The target is a DUF4174 domain-containing protein from Cyclobacteriaceae.

Target sequence: MMILSLGIHEKPKQLEDFRWKNRLVLIFQNGSETNHVYSDSLMMEMKERKVLYFLIDKELKSNAEVNFSNTYLKDLKSRYQIGEESSSWILMGLDGGIKMRGEGDLNWNLIFKTIDSMPMRQSEIKSTK

Starting binder sequence: DKDKKKYLKAFHKSLKDLRKKYKKIVKNSKSSKEVAKKIKKDEMLFLQFGQVLPTRDRVFELLEELDIDPKEKKETKELLTEMIEVFIEILKN

Modelled complex:
């Protein structure tokens, strides 16, 4: 029985389901609502680089449809959130490794430049022509 | 995994390309200061060098996973160490 070959449409339940497929940006807020409506141009830049963002506050906001449990979200905060009063963020590469992290406002231009310096991104650019 | 193998292949190629670029800069430079200036001036190269320092453990893990000649692995490790030292010098200035 080749269950994977049957086209199972179950939504991803964990970040590891994106390994080797997407780059991930985790954004942790400290209970404050921020502007999380990203422009079409920013969303296109994310799509071009296979970037998924996960804004993790009281609820999850993302450009991916996922089935993350509340227990899992709490675990992500426990493992990755830094700082007590400011937001924090993490950039994870295709290999699941942390490539950058910081506190305060996320600088998307720096994120994209960093991604563009990565080996697999360079390979993607050459293939696209 | 097919996706992982594709990643490792791109990783190996990028190390070879970075090694080639670095060696050319060293050959065409009169001092370590000149090497640092040339790397700092090229934003993409600077970012590529900068990735090595904070992700060093991960880079060496991936290097060990490559199915390549042990001599090449050793030479690549030595080169990466030298490049880290250059990047630290850039940050001091």
């Amino acid at each position: 029985m080749m269950i994977l070959s049957l086209g199972i449409h179950e939504k991803p339940k964990q970040l590891e389901d994106f390994r080797w497929k997407n780059r991930l940006v985790l954004i942790f807020q400290n209970g404050s609502e921020t502007n999380h409506v990203y422009s079409d141009s920013l969303m296109m830049e994310m799509k071009e680089r296979k970037v998924l963002y996960f804004l993790i506050d009281k609820e999850l906001k993302s450009n991916a449809e996922v089935n993350f449990s509340n227990t899992y979200l709490k675990d992500l905060k426990s493992r990755y959130q830094i700082g007590e009063e400011s937001s924090s963020w993490i950039l994870m590469g295709l290999d699941g490794g942390i490539k950058m992290r910081g506190e305060g406002d996320l600088n998307w231009n720096l994120i994209f430049k960093t991604i563009d310096s990565m080996p697999m991104r360079q390979s993607e650019i050459k293939s696209t022509k | 995994d097919k996706d992982k193998k594709k990643y490792l292949k791109a990783f190996h190629k990028s190390l070879k390309d970075l090694r080639k670029k670095y060696k050319k800069i060293v050959k065409n430079s009169k001092s370590s200061k000149e090497v640092a200036k040339k790397i700092k001036k090229d934003e993409m190269l600077f970012l590529q060098f900068g990735q090595v320092l904070p992700t060093r453990d991960r880079v060496f893990e991936l290097l060990e996973e490559l199915d390549i000649d042990p001599k090449e692995k050793k030479e690549t490790k030595e080169l990466l160490t030298e490049m880290i030292e250059v990047f630290i010098e850039i940050l001091k200035n």

All structures and effects on binding described here are computed by a prediction model, not measured in a laboratory.

## Trial 1: Positions 7 and 44

With p.Tyr7Arg in helix 1 and p.Met44Arg in helix 3, the binder scores below the starting design. Both swaps replace a largely hydrophobic side chain with a positive one. Neither version docks convincingly, so contacts cannot explain the drop, and the start remains the working design.

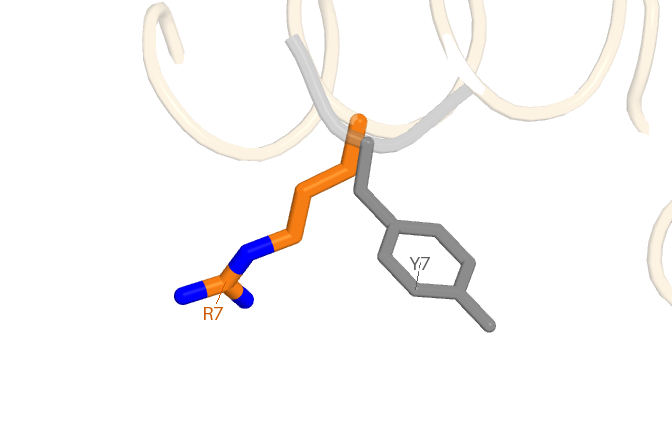
Close-up of p.Tyr7Arg with the old binder laid onto the new pose, old side chain gray and new orange; target residues, blue elsewhere, are too distant to draw. Each close-up shows one of several predicted models, with close polar atoms joined by dashes; a bond that most other predictions lack is treated as absent in the text.

## Trial 2: Positions 7 and 44 again

The pair p.Tyr7Lys and p.Met44Gln also scores below the working design. Again there is no reliable pose to interpret, though both failures would fit a preference for nonpolar side chains at one or both positions.

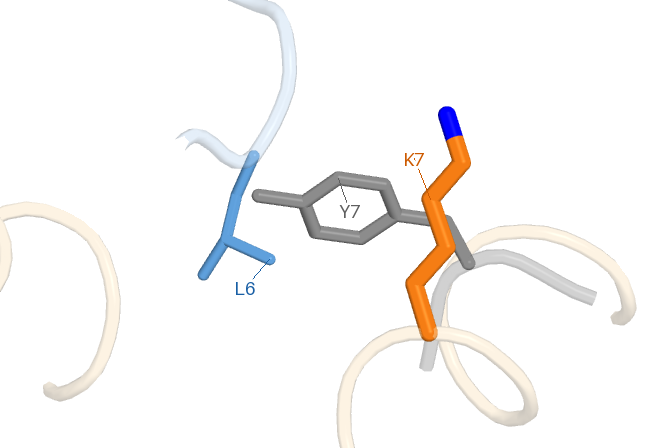
Close-up of p.Tyr7Lys near target Leu6, with the old binder laid onto the new pose.

## Trial 3: Positions 14 and 21

Making p.Ser14Phe and p.Lys21Arg in helix 1 gives a binder that scores above the working design and replaces it. A credible pose emerges, with Phe14 against target Pro119 and Gln122, while binder Arg21 finds no consistent partner. An aromatic face suits proline's nonpolar ring, so Phe14 is the likelier contributor, although the swaps are not tested apart.

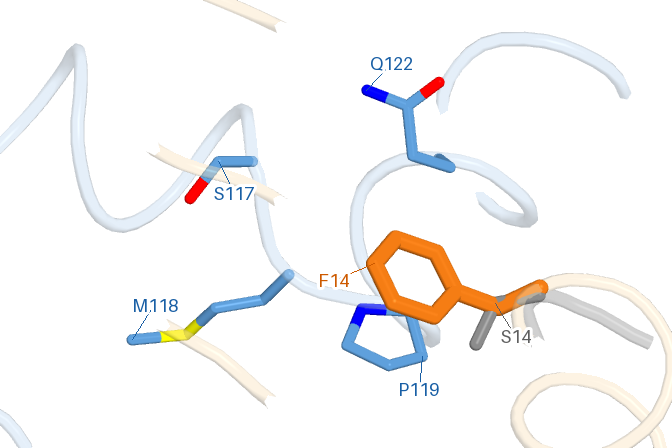
Close-up of p.Ser14Phe with target Ser117, Met118, Pro119 and Gln122.

## Trial 4: Positions 4 and 51

Together, p.Lys4Phe and p.Gln51Phe score level with the working design and are not kept. In helix 1, Lys4 rests on target Trp20, which Phe4 only grazes. In helix 3, Gln51 hydrogen-bonds to target Ser117 and touches Met118; Phe51 gives up Ser117 but reaches Pro119, perhaps an even trade.

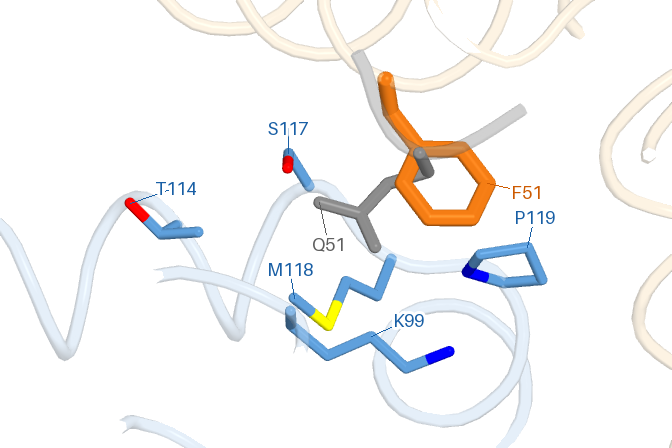
Close-up of p.Gln51Phe with target Lys99, Thr114, Ser117, Met118 and Pro119.

## Trial 5: Positions 43 and 58

The helix 3 swaps p.Glu43Phe and p.Arg58Lys score far below the working design. Binder Glu43 and Arg58 form salt bridges with target Lys113 and Asp95, respectively, but the variant has no dependable pose. Lysine preserves the charge at 58, which makes the lost acid at 43 the stronger suspect.

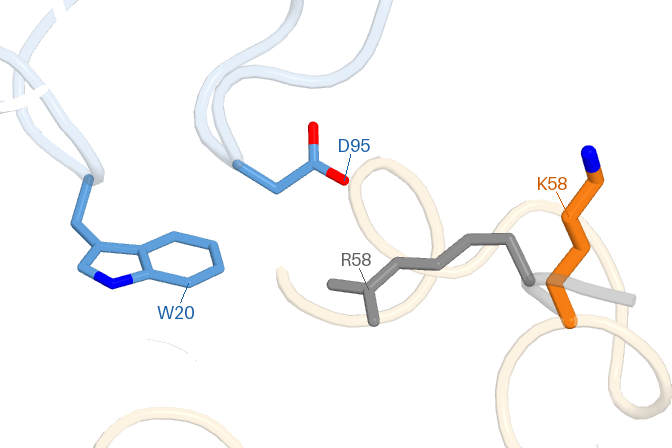
Close-up of p.Arg58Lys with target Trp20 and Asp95.

## Trial 6: Positions 43 and 58 again

With p.Glu43Asp and p.Arg58Tyr, the binder scores far above the working design, and both swaps carry forward. The shorter Asp43 still pairs with target Lys113. Tyr58 exchanges the Asp95 salt bridge for a hydrogen bond to target Arg19 and packing against Trp20 and Asp95, plausibly because a ring with a hydroxyl suits this mixed loop surface. Elsewhere, binder Phe11 gains target Pro119, and binder Gln51 loses its packing against target Ser117.

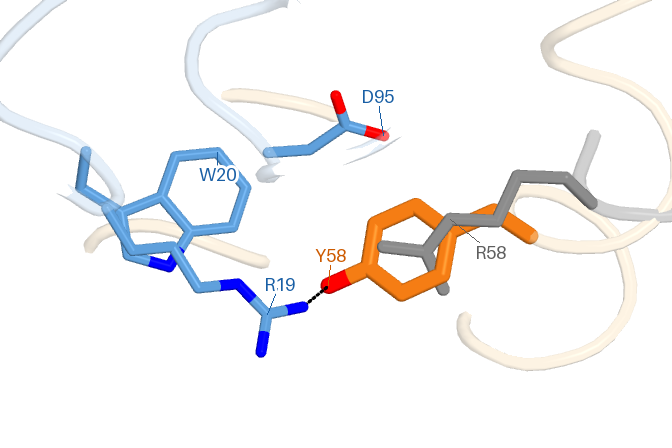
Close-up of p.Arg58Tyr with target Arg19, Trp20 and Asp95.

## Trial 7: Positions 14 and 51

Combining p.Phe14Leu with p.Gln51Tyr scores below the working design. Leu14 still meets target Pro119, as binder Ala10 now does too. Tyr51 keeps target Met118 and Pro119 and adds Lys99, but loses the hydrogen bond to Ser117. Either that loss or the missing ring at 14 could be responsible.

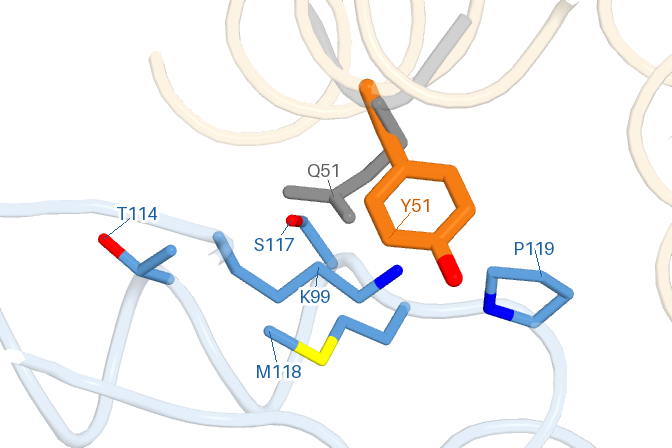
Close-up of p.Gln51Tyr with target Lys99, Thr114, Ser117, Met118 and Pro119.

## Trial 8: Positions 3 and 44

The variant carrying p.Asp3Phe and p.Met44Asn scores far below the working design. Near the start of helix 1, Phe3 keeps Asp3's contact with target Trp20 and adds target Lys21. Binder Met44 lies across target Lys113, Asp116 and Ser117, whereas Asn44 merely brushes Ser117 and Gln122. A short polar side chain probably cannot cover this stretch of helix.

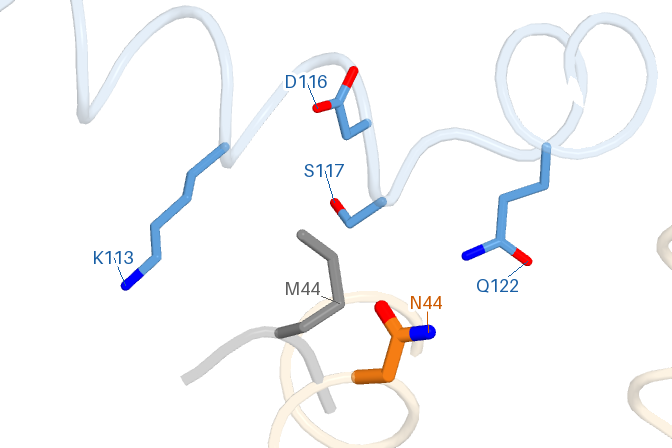
Close-up of p.Met44Asn with target Lys113, Asp116, Ser117 and Gln122.

## Trial 9: Positions 11 and 14

Introducing p.Phe11Leu and p.Phe14Leu in helix 1 leaves the binder scoring below the working design. Both leucines still touch target Pro119, joined by binder Ala10, but binder Tyr58 loses its hydrogen bond to target Arg19. Flat rings may seat the helix on the proline better than branched side chains do.

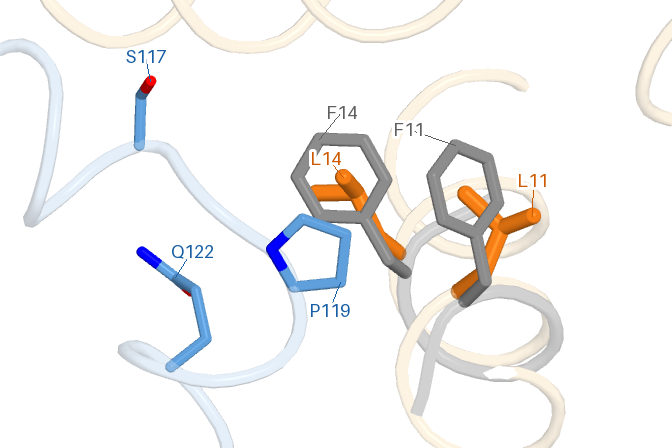
Close-up of p.Phe11Leu and p.Phe14Leu with target Ser117, Pro119 and Gln122.

## Trial 10: Positions 7 and 54

The swaps p.Tyr7Phe and p.Pro54Val score above the working design and are both adopted. Phe7 touches the same target residues as Tyr7: Trp20, Asp95 and Met120. Binder Pro54 only skims target Ile98 and Lys99, while Val54 settles against Lys99, and binder Thr55 gains a hydrogen bond to that lysine. Binder Gln51 now packs against target Ser117 instead of hydrogen-bonding to it. Removing a proline restores a backbone NH and may regularize helix 3, though neither swap is isolated.

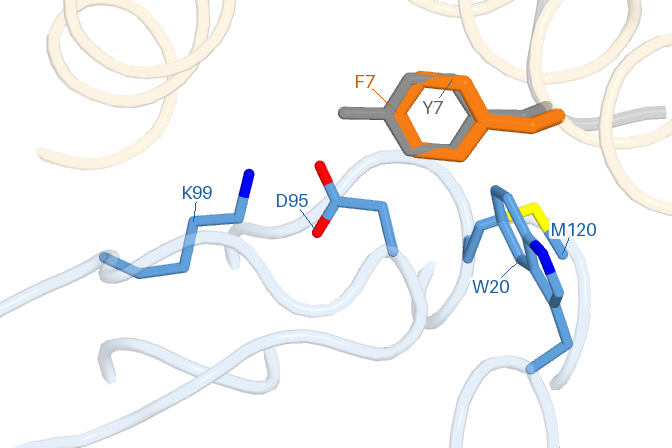
Close-up of p.Tyr7Phe with target Trp20, Asp95, Lys99 and Met120.

## Trial 11: Positions 51 and 55

With p.Gln51Val and p.Thr55Ala in helix 3, the design scores far below the working one. The binder no longer docks reliably. Gln51 spans target Ser117, Met118 and Pro119, and Thr55 hydrogen-bonds to target Lys99; the smaller replacements presumably lack the reach and the hydroxyl for those jobs.

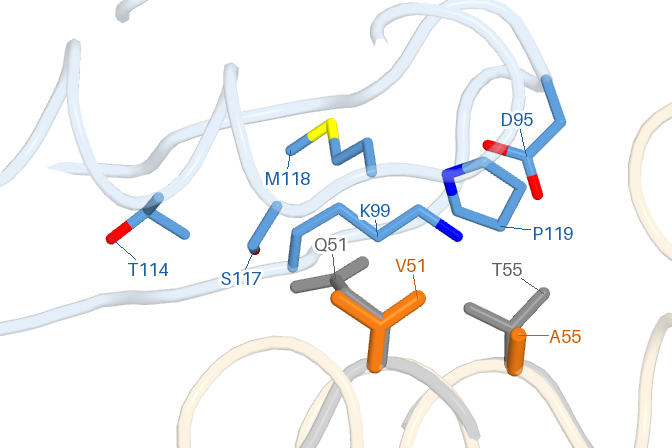
Close-up of p.Gln51Val and p.Thr55Ala laid onto the earlier pose, with target Lys99 and Ser117 to Pro119.

## Trial 12: Positions 7 and 51

Pairing p.Phe7Tyr with p.Gln51Asp scores below the working design. Tyr7 holds target Trp20 and Met120 but not Asp95, and Asp51 retains only target Met118, suggesting it is too short or too polar here. Binder Met44 also loses target Lys113. A new salt bridge from binder Asp17 to target Lys126 does not make up the difference.

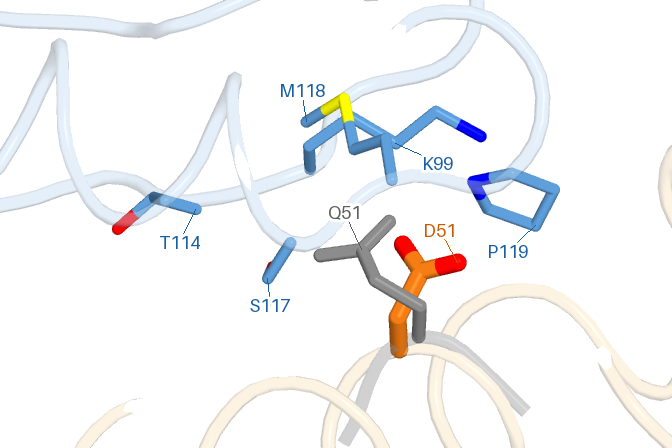
Close-up of p.Gln51Asp with target Lys99, Thr114, Ser117, Met118 and Pro119.

## Trial 13: Positions 44 and 58

The combination of p.Met44Leu and p.Tyr58Asp scores below the working design. Leu44 keeps target Ser117 but misses Lys113 and Asp116. Asp58 forfeits the tyrosine's hydrogen bond and packing and puts a negative charge beside target Asp95, a likely repulsion. Binder Gln51 also slips off target Pro119.

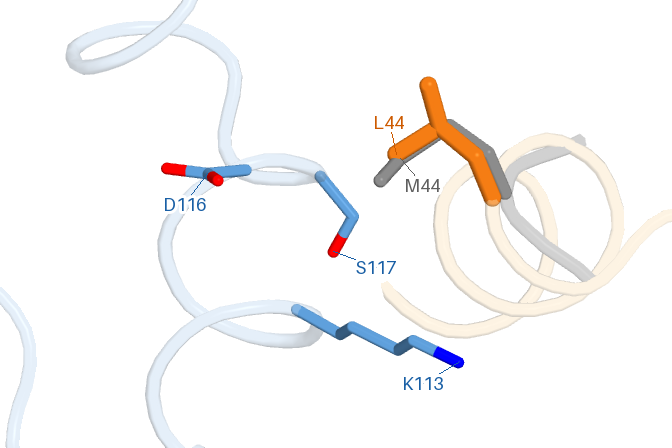
Close-up of p.Met44Leu with target Lys113, Asp116 and Ser117.

## Trial 14: Positions 10 and 44

A binder with p.Ala10Val and p.Met44Leu scores about the same as the working design, which stays. In helix 1, Val10 makes firm contact with target Pro119, Met120 and Ser123, which Ala10 scarcely reaches. Leu44 again touches only target Ser117. Either leucine is tolerated, pointing to Asp58 in the previous trial, or Val10 offsets its cost.

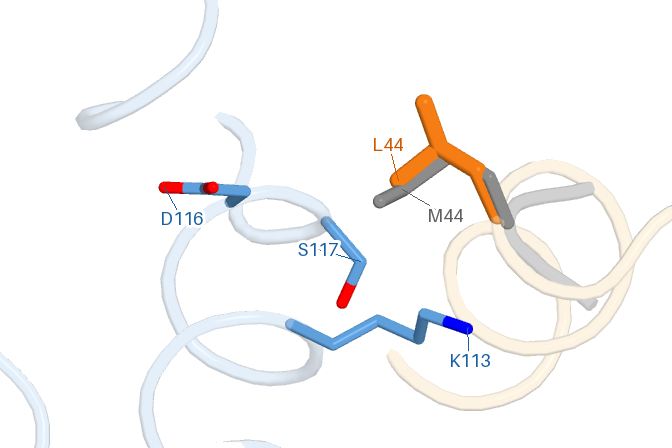
Close-up of p.Met44Leu with target Lys113, Asp116 and Ser117.

## Trial 15: Positions 6 and 7

Together, p.Lys6Phe and p.Phe7Trp score far below the working design. Binder Lys6 rests on target Met120, and Phe7 sits among target Trp20, Asp95 and Met120. The bulkier pair may crowd this site, but the variant's pose is too uncertain to tell.

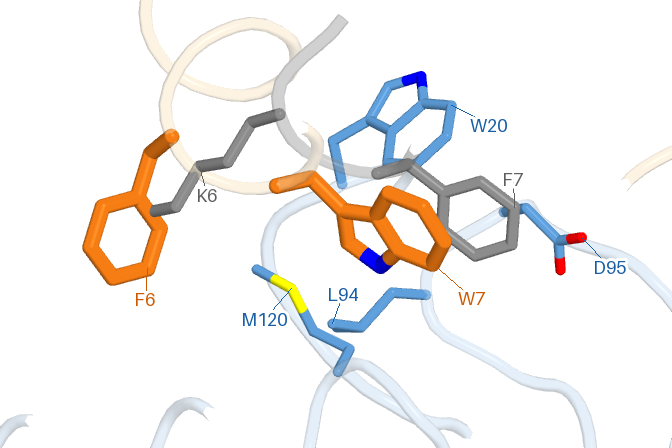
Close-up of p.Lys6Phe and p.Phe7Trp with target Trp20, Leu94, Asp95 and Met120.

## Trial 16: Positions 13 and 14

The swaps p.Lys13Phe and p.Phe14His score on a par with the working design and are set aside. Phe13 reaches target Lys126, where Lys13 has no lasting contact. His14 keeps target Pro119 but loses Gln122, and binder Ala10 gains target Pro119 and Met120. Histidine may preserve the useful ring, or the gains may mask a loss.

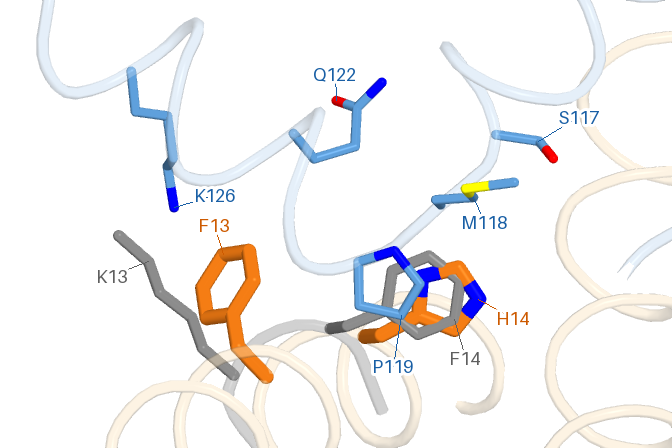
Close-up of p.Lys13Phe and p.Phe14His with target Pro119, Gln122 and Lys126.

## What the target wants

The best design comes from trial 10 and carries p.Tyr7Phe, p.Ser14Phe, p.Lys21Arg, p.Glu43Asp, p.Pro54Val and p.Arg58Tyr. It scores far above the start, with a confidently predicted interface.

Final binder sequence: DKDKKKFLKAFHKFLKDLRKRYKKIVKNSKSSKEVAKKIKKDDMLFLQFGQVLVTRDYVFELLEELDIDPKEKKETKELLTEMIEVFIEILKN

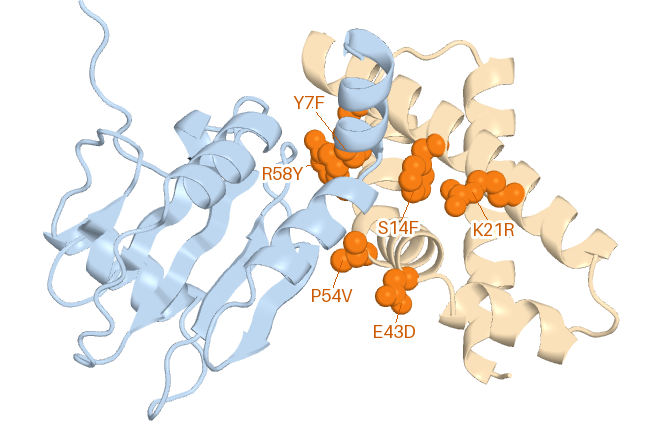
The final complex, target pale blue and binder pale orange, with side chains that differ from the start as orange spheres.

On binder helix 1, the predictions favor aromatic rings: Phe7 between target Trp20 and Met120, and Phe11 and Phe14 against target Pro119. Binder Asp3 and Lys6 add flanking contacts with target Trp20 and Met120, respectively.

On helix 3, they favor an acid at 43 for target Lys113, and a long nonpolar side chain at 44 which, with binder Leu47 and Gln48, covers the target helix from Lys113 to Ser117. Position 51 appears to need glutamine's reach toward target Met118 and Pro119. Binder Val54 and Thr55 offer target Lys99 packing and a hydrogen bond, while Tyr58 does the same for target Trp20 and Arg19, respectively.

Since every swap comes paired, the cautions are inferences too. The predictions argue against positive charge at binder position 7, extra bulk at 6 and 7 together, leucine at 14, loss of the acid at 43, polar residues at 44, short side chains at 51, and an acid at 58 facing target Asp95.